The binder, a nanobody, covers a largely hydrophobic stretch of β-sheet on a cystatin domain-containing protein from Enterococcus, along with the acidic N-terminal segment and aromatic C-terminal tail beside it.

Target sequence: MTEIDGGITIPESPTITDEHKKLVEEARKTLDDSSEAIPFALLGTQVVAGTNYWILCKVNMFGPTQSEKLVTYKINKNLQDEVTLLEATTFEF

Starting binder: QLQLVESGGGLVQAGGSMRLSCAASRNIILYLVGWHRQAPGKQRELVAKILVTYTAYADSVKGRFTISRDNTKNTVYLQMNSLKVEDTAVYYCAALNHPSRLEYWGQGTQVTVSS

The two are predicted to dock like this:
Amino acid sequence: MTEIDGGITIPESPTITDEHKKLVEEARKTLDDSSEAIPFALLGTQVVAGTNYWILCKVNMFGPTQSEKLVTYKINKNLQDEVTLLEATTFEF
Amino acid sequence: QLQLVESGGGLVQAGGSMRLSCAASRNIILYLVGWHRQAPGKQRELVAKILVTYTAYADSVKGRFTISRDNTKNTVYLQMNSLKVEDTAVYYCAALNHPSRLEYWGQGTQVTVSS
């Protein structure tokens, strides 16, 4: 049984599938930085005209100063299988 | 709607160990849970955090503290080893929910490390 929180379905398991990894890879193509994102948790989904995904990633910035942060990507996959990054939000205290 | 209750604090000699517990009123596997501490006259600081299998620590405690959880008990732990007087503080458990982004805080538990 999935739980709904604010119109968002909360998965029973945060397990990341190959599909989720591909969504993050595709969504990040619009970013112009030298960073790496490792998805590790599915936080929620929402049925729209397609599907919205909230996927939690460890994001490593490469350069003079390396850093690691937790970022939640809100990603839309529409009915034509087009993938758009809607929001990137630091998931930190 | 989420309640967090810390326990396990008290007085311990330097070099000793102590385990703190943070009991949650519901399942928190998808919450970012953190242990924070506030020493007298200092700003509150994040000590350790856990989300699913991801853990991270402040440099000052790395190698000495371990955050873990037991999902069957909705409880997150902080195992503190090799305690120093500088670790003396009130320790707070906090949880951050997604997607609501609401923060929940416990009332804190005092840890006092004596020399």

All structures and outcomes here are computed predictions, untested by experiment. Residues are numbered sequentially along each chain, not by an antibody scheme. Every mutation is in the binder, and each mutant is compared with the incumbent, the best design so far, which stays unless a mutant beats it.

Y54 in CDR2 rests on target F40 and L70. Is Y54->V likely to hurt the interaction?

Result: No, it is predicted to help, and this mutant becomes the incumbent. Valine keeps both contacts and adds target F91. Neighbouring contacts shift too, suggesting that the smaller side chain lets the binder settle differently on the sheet.

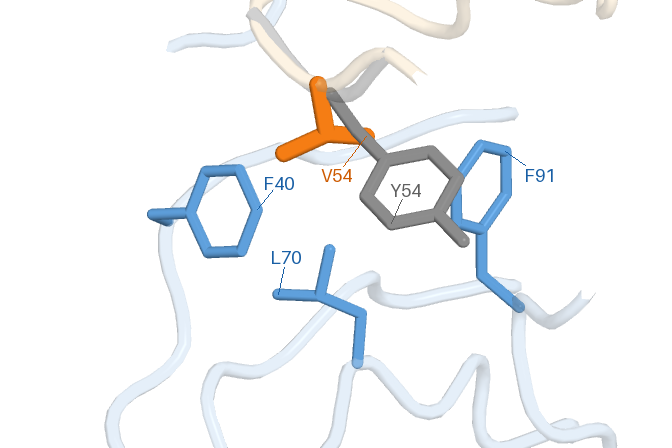
Y54->V by target F40, L70 and F91, with the old binder laid onto the new pose (old side chain gray, new orange, target blue). The close-ups each come from a single predicted structure, whose polar contacts are dashed; some don't hold up in repeat predictions, and the text doesn't count them.

Y57 in CDR2 only grazes target F93. What does Y57->L do to binding?

Result: Nothing notable; predicted binding holds steady. Leucine also just brushes F93, so this side chain probably contributes little.

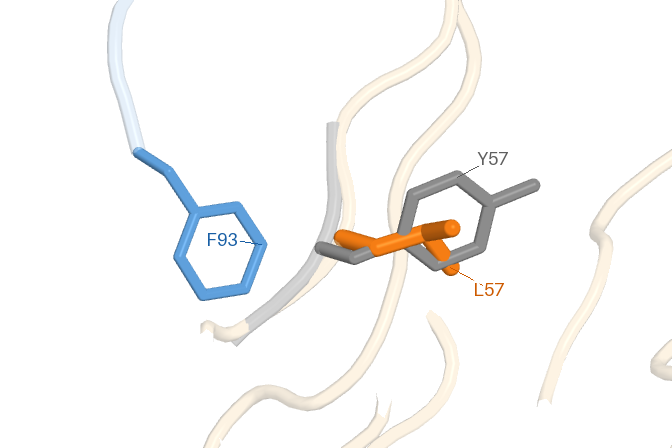
Y57->L beside target F93.

L30 in CDR1 lies against target I10, P11, P14 and L43. Does L30->V improve complementarity?

Result: Yes, predicted binding improves, and V30 is carried forward. Valine gives up I10 but keeps the rest, while binder N27 gains a hydrogen bond to the target E12 backbone and binder I29 meets target P14. A shorter side chain may let the loop lie closer.

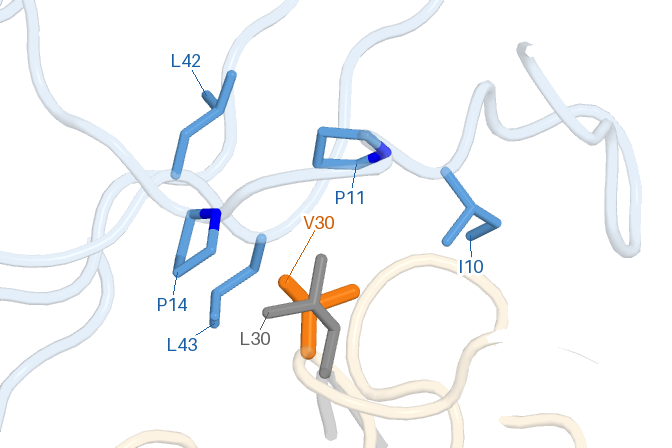
L30->V among target I10, P11, P14 and L43.

In CDR1, R26 touches target E3 and forms a salt bridge with target D5, to which Y31 hydrogen-bonds. How does R26->F/Y31->R affect recognition?

Result: Predicted recognition suffers. R31 forms salt bridges with both acids, but F26 hardly reaches E3. Moving the positive charge apparently fails to replace the original arrangement, though neither mutation can be blamed alone.

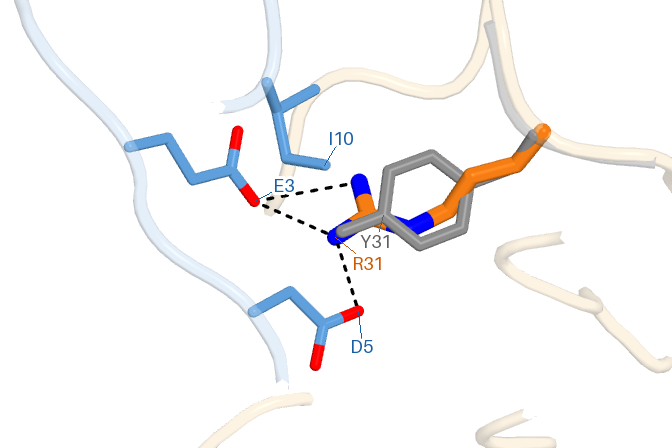
Y31->R near target E3, D5 and I10.

V52 in CDR2 sits against target P14 and A41. Is V52->G better, worse or a tie?

Result: Far worse, by prediction. Glycine makes no lasting target contact. It probably leaves a hydrophobic patch uncovered and may also loosen the loop.

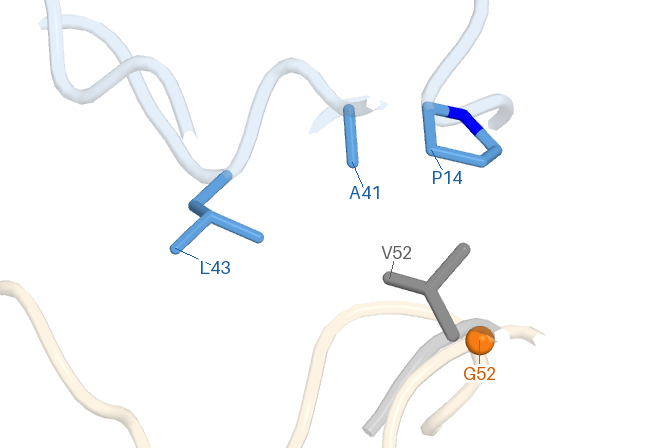
V52->G by target P14, A41 and L43.

N27 in CDR1 hydrogen-bonds to the target E12 backbone. How does N27->Y change binding?

Result: It leaves predicted binding about as is. Tyrosine spreads over target E3, I10, P11 and E12 and bonds to the I10 backbone instead. The added surface may merely offset the bond it replaces.

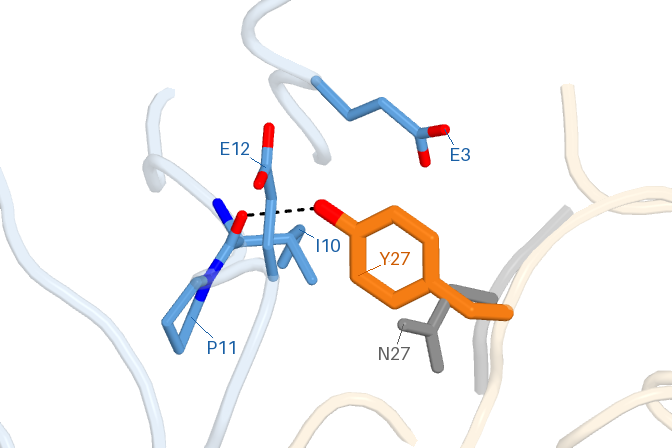
N27->Y alongside target E3, I10, P11 and E12.

H98 in CDR3 contacts target T72, T89 and F91. Is H98->P likely to hurt the interaction?

Result: No, the modelled interaction stays about the same. Proline has no stable contact, but binder L46 and A58 now reach target F93, which may compensate.

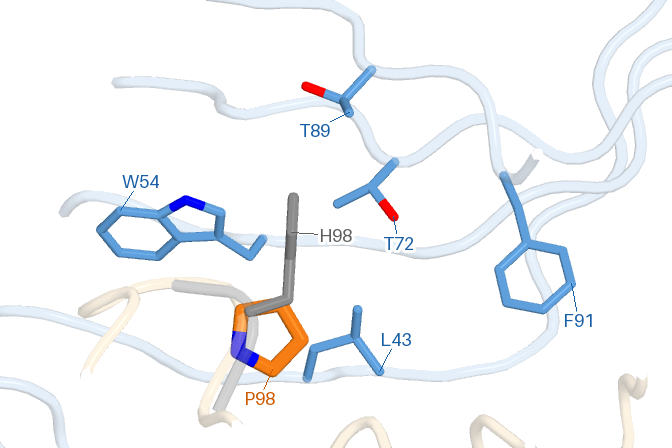
H98->P facing target T72, T89 and F91.

V30 touches target P11, P14 and L43, while S100 in CDR3 lies on target G6 and I8. What does V30->I/S100->G do to binding?

Result: It weakens predicted binding. Isoleucine trades target P11 for I10, and glycine only skims target D5, G6 and I8. Extra bulk in CDR1, lost packing in CDR3 or both could be responsible.

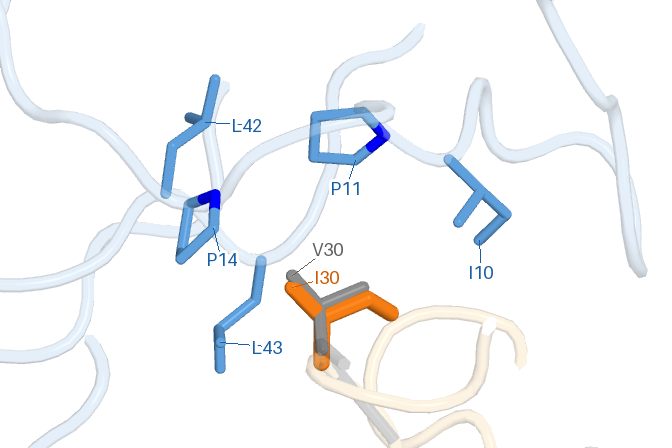
V30->I among target I10, P11, P14 and L43.

P99 in CDR3 nestles against target I8, L43 and W54. Does P99->Y improve complementarity?

Result: No, predicted binding worsens. Tyrosine keeps L43 and W54 and hydrogen-bonds to target T72, but leaves I8, while binder H98 loses target T72 and T89. The large ring seems to displace its neighbour.

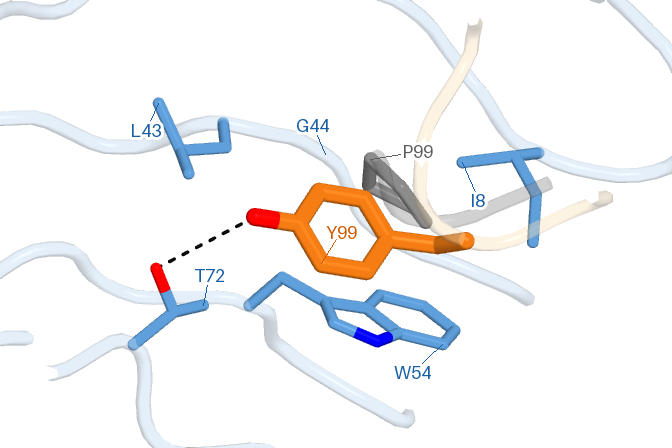
P99->Y with target I8, L43, W54 and T72.

V30 meets target P11, P14 and L43, and L51 in CDR2 covers target L56 and F91. What is the effect of V30->Y/L51->I on recognition?

Result: Predicted recognition suffers badly. I51 keeps the same partners. Y30 hydrogen-bonds to the backbone of target P11, E12 and S13 but leaves L43, and binder N27 and I29 lose their holds on target E12 and P14. Crowding in CDR1 is plausible, although the mutations are not separated.

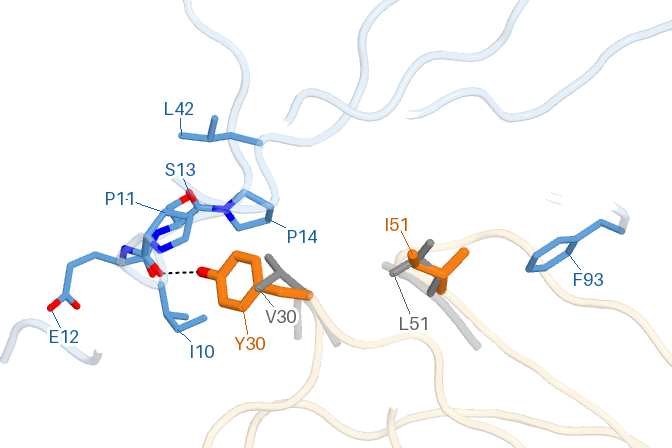
V30->Y/L51->I with target I10, P11, E12, S13, P14 and F93.

R101 in CDR3 forms a salt bridge with target E87. Is R101->K better, worse or a tie?

Result: A predicted tie. Lysine finds no steady partner, suggesting that this salt bridge adds little.

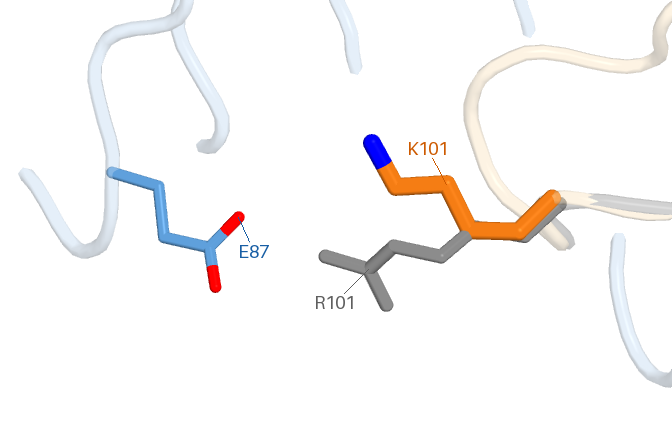
R101->K near target E87.

K49 in CDR2 hydrogen-bonds to the target E92 backbone and leans on target F93. How does K49->Y change binding?

Result: Computed binding stays much as it is. Tyrosine loses the bond but keeps F93, which binder L46 and A58 now touch in place of V54. These exchanges may cancel out.

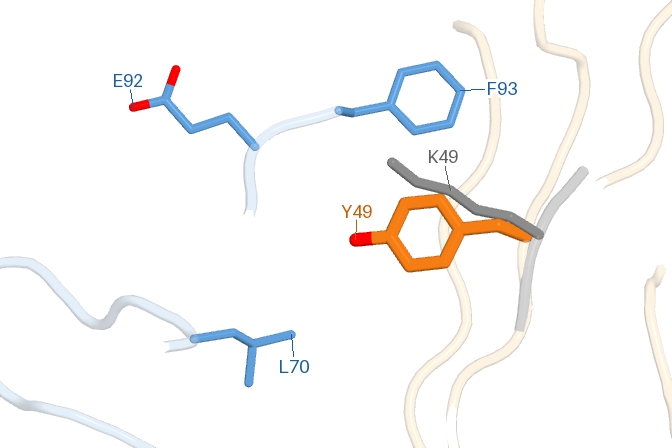
K49->Y by target L70, E92 and F93.

The ring of binder P99 contacts target I8, L43 and W54. Is P99->V likely to hurt the interaction?

Result: Yes, it is predicted to hurt greatly. Valine keeps I8 and W54 but loses L43, and binder V30, V54 and H98 also shed contacts. Since tyrosine does poorly too, proline's compact shape and constrained backbone probably matter beyond hydrophobicity.

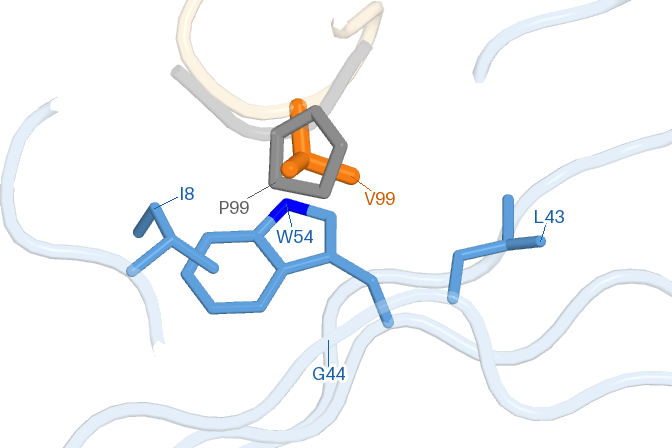
P99->V with target I8, L43, G44 and W54.

Y31 in CDR1 hydrogen-bonds to target D5. What does Y31->N do to binding?

Result: It weakens predicted binding. Asparagine, probably too short to reach, holds no target contact, and binder V30 loses target P11. A new bond from binder N97 to D5 apparently does not compensate.

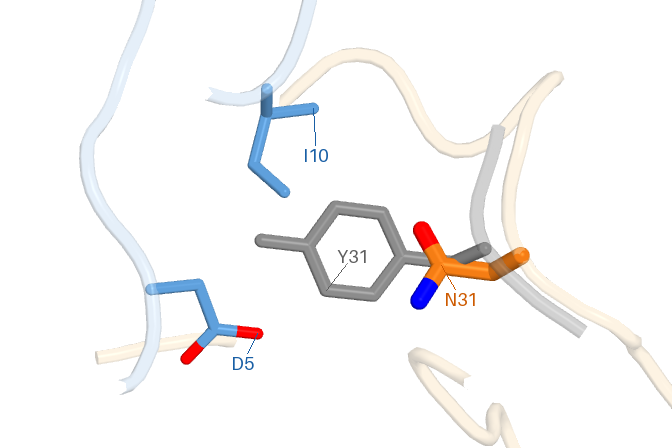
Y31->N near target D5 and I10.

H98 rests on target T72, T89 and F91, and R101 pairs with target E87. Does H98->Q/R101->M improve complementarity?

Result: No, predicted binding is essentially unchanged. Glutamine only brushes target L43, and methionine has no stable partner. The contacts do not explain why these losses cost so little.

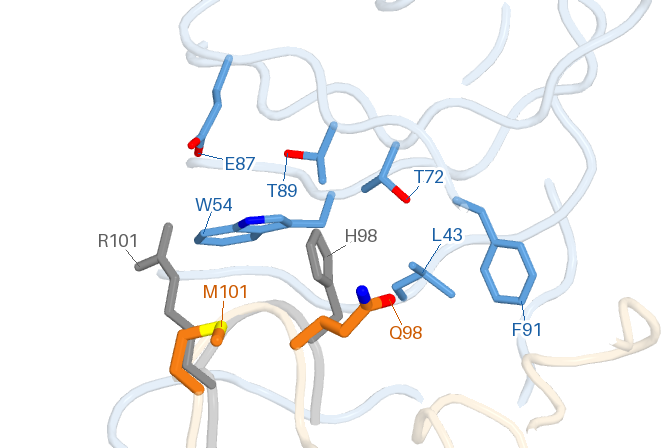
H98->Q/R101->M facing target L43, T72, E87, T89 and F91.

A56 in CDR2 touches target F93, and L102 in CDR3 touches target D5. How does A56->G/L102->R affect recognition?

Result: Predicted recognition improves, and both mutations join the incumbent. Glycine barely reaches F93, while arginine lies along target D5 and G6. A positive charge may suit this acidic segment, but no salt bridge appears and neither mutation is tested alone.

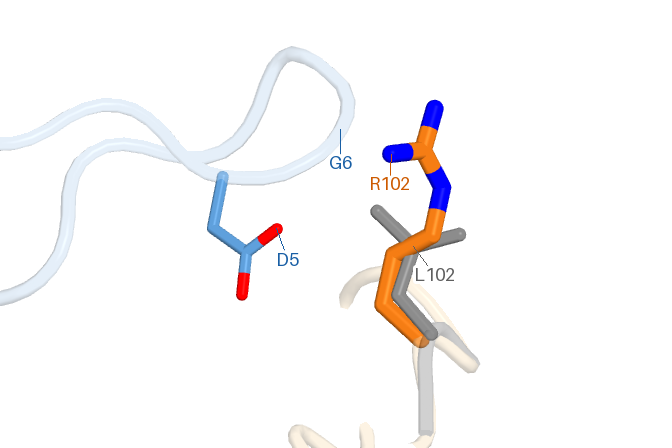
L102->R beside target D5 and G6.

In the new incumbent, V30 still meets target P11, P14 and L43. Is V30->L better, worse or a tie?

Result: Worse, by prediction. Leucine adds target I10, but binder N27 loses its bond to the target E12 backbone. This mirrors the earlier swap and supports the idea that space here is limited.

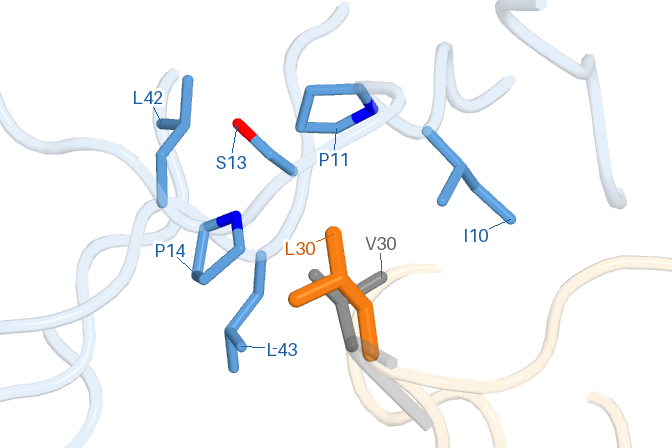
V30->L among target I10, P11, P14 and L43.

H98 still lies on target T72, T89 and F91. How does H98->P change binding with binder G56 and R102 present?

Result: It erodes predicted binding. Proline touches target L43 and F91, while binder S100 loses target I8 and R102 loses target D5. The same mutation tied earlier, so its cost seems to depend on the surrounding sequence, perhaps through the shape of CDR3.

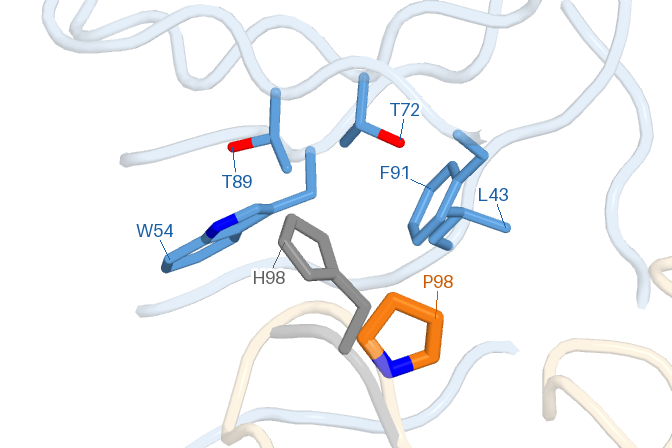
H98->P with target L43, T72, T89 and F91.

Binder N27 retains its bond to the target E12 backbone. Is N27->Y likely to hurt the interaction in this incumbent?

Result: No, the modelled interaction stays about the same. Tyrosine again covers target E3, I10, P11 and E12 and bonds to the I10 backbone, apparently an even trade.

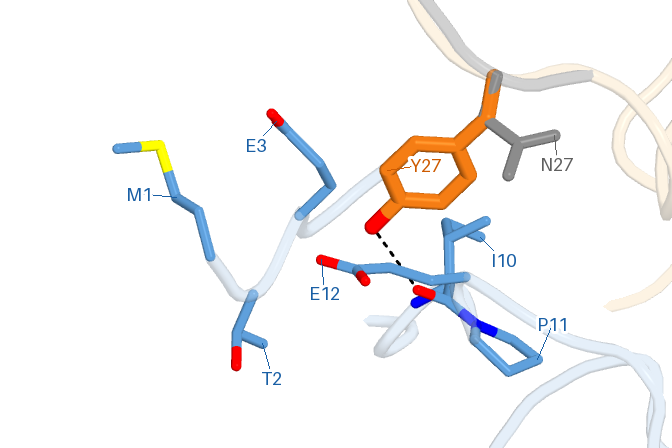
N27->Y against target E3, I10, P11 and E12.

The best design overall carries L30->V/Y54->V/A56->G/L102->R. It ranks far above the start, and its interface is predicted with confidence.

Final binder: QLQLVESGGGLVQAGGSMRLSCAASRNIIVYLVGWHRQAPGKQRELVAKILVTVTGYADSVKGRFTISRDNTKNTVYLQMNSLKVEDTAVYYCAALNHPSRREYWGQGTQVTVSS

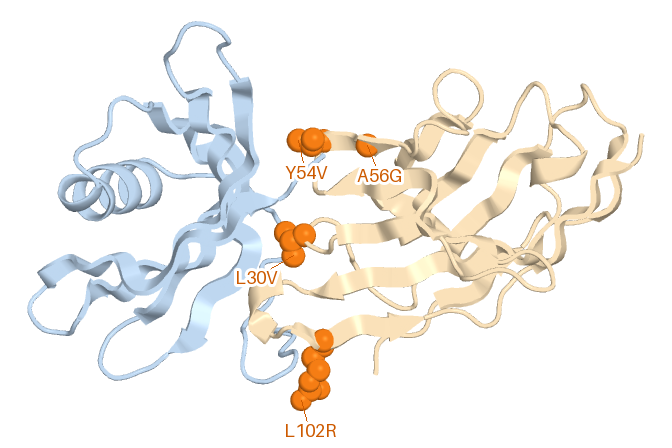
The final complex, with the target pale blue, the binder pale orange and side chains that differ from the start as orange spheres.

For this target, the predictions favor compact hydrophobic side chains at the heart of the interface. Binder V30 fits target P11, P14 and L43; binder V52 and V54 together cover target F40, A41 and L70; and binder P99 sits on target I8, L43 and W54. Binder L51 and K49 extend the contact to the target's aromatic tail, with tyrosine tolerated at 49.

Along target E3 and D5, they favor positive charges and hydrogen-bond donors with reach: binder R26, Y31 and R102, the last supported only together with G56. Binder positions 27, 57 and 101 accept the substitutions tried without gain, while tolerance at 98 depends on context.

The predictions argue against side chains larger than valine at binder position 30, tyrosine at 54, a short side chain at 31 and, especially, glycine at 52 or replacing P99. They reward a close fit that preserves neighbouring contacts more than added contacts alone.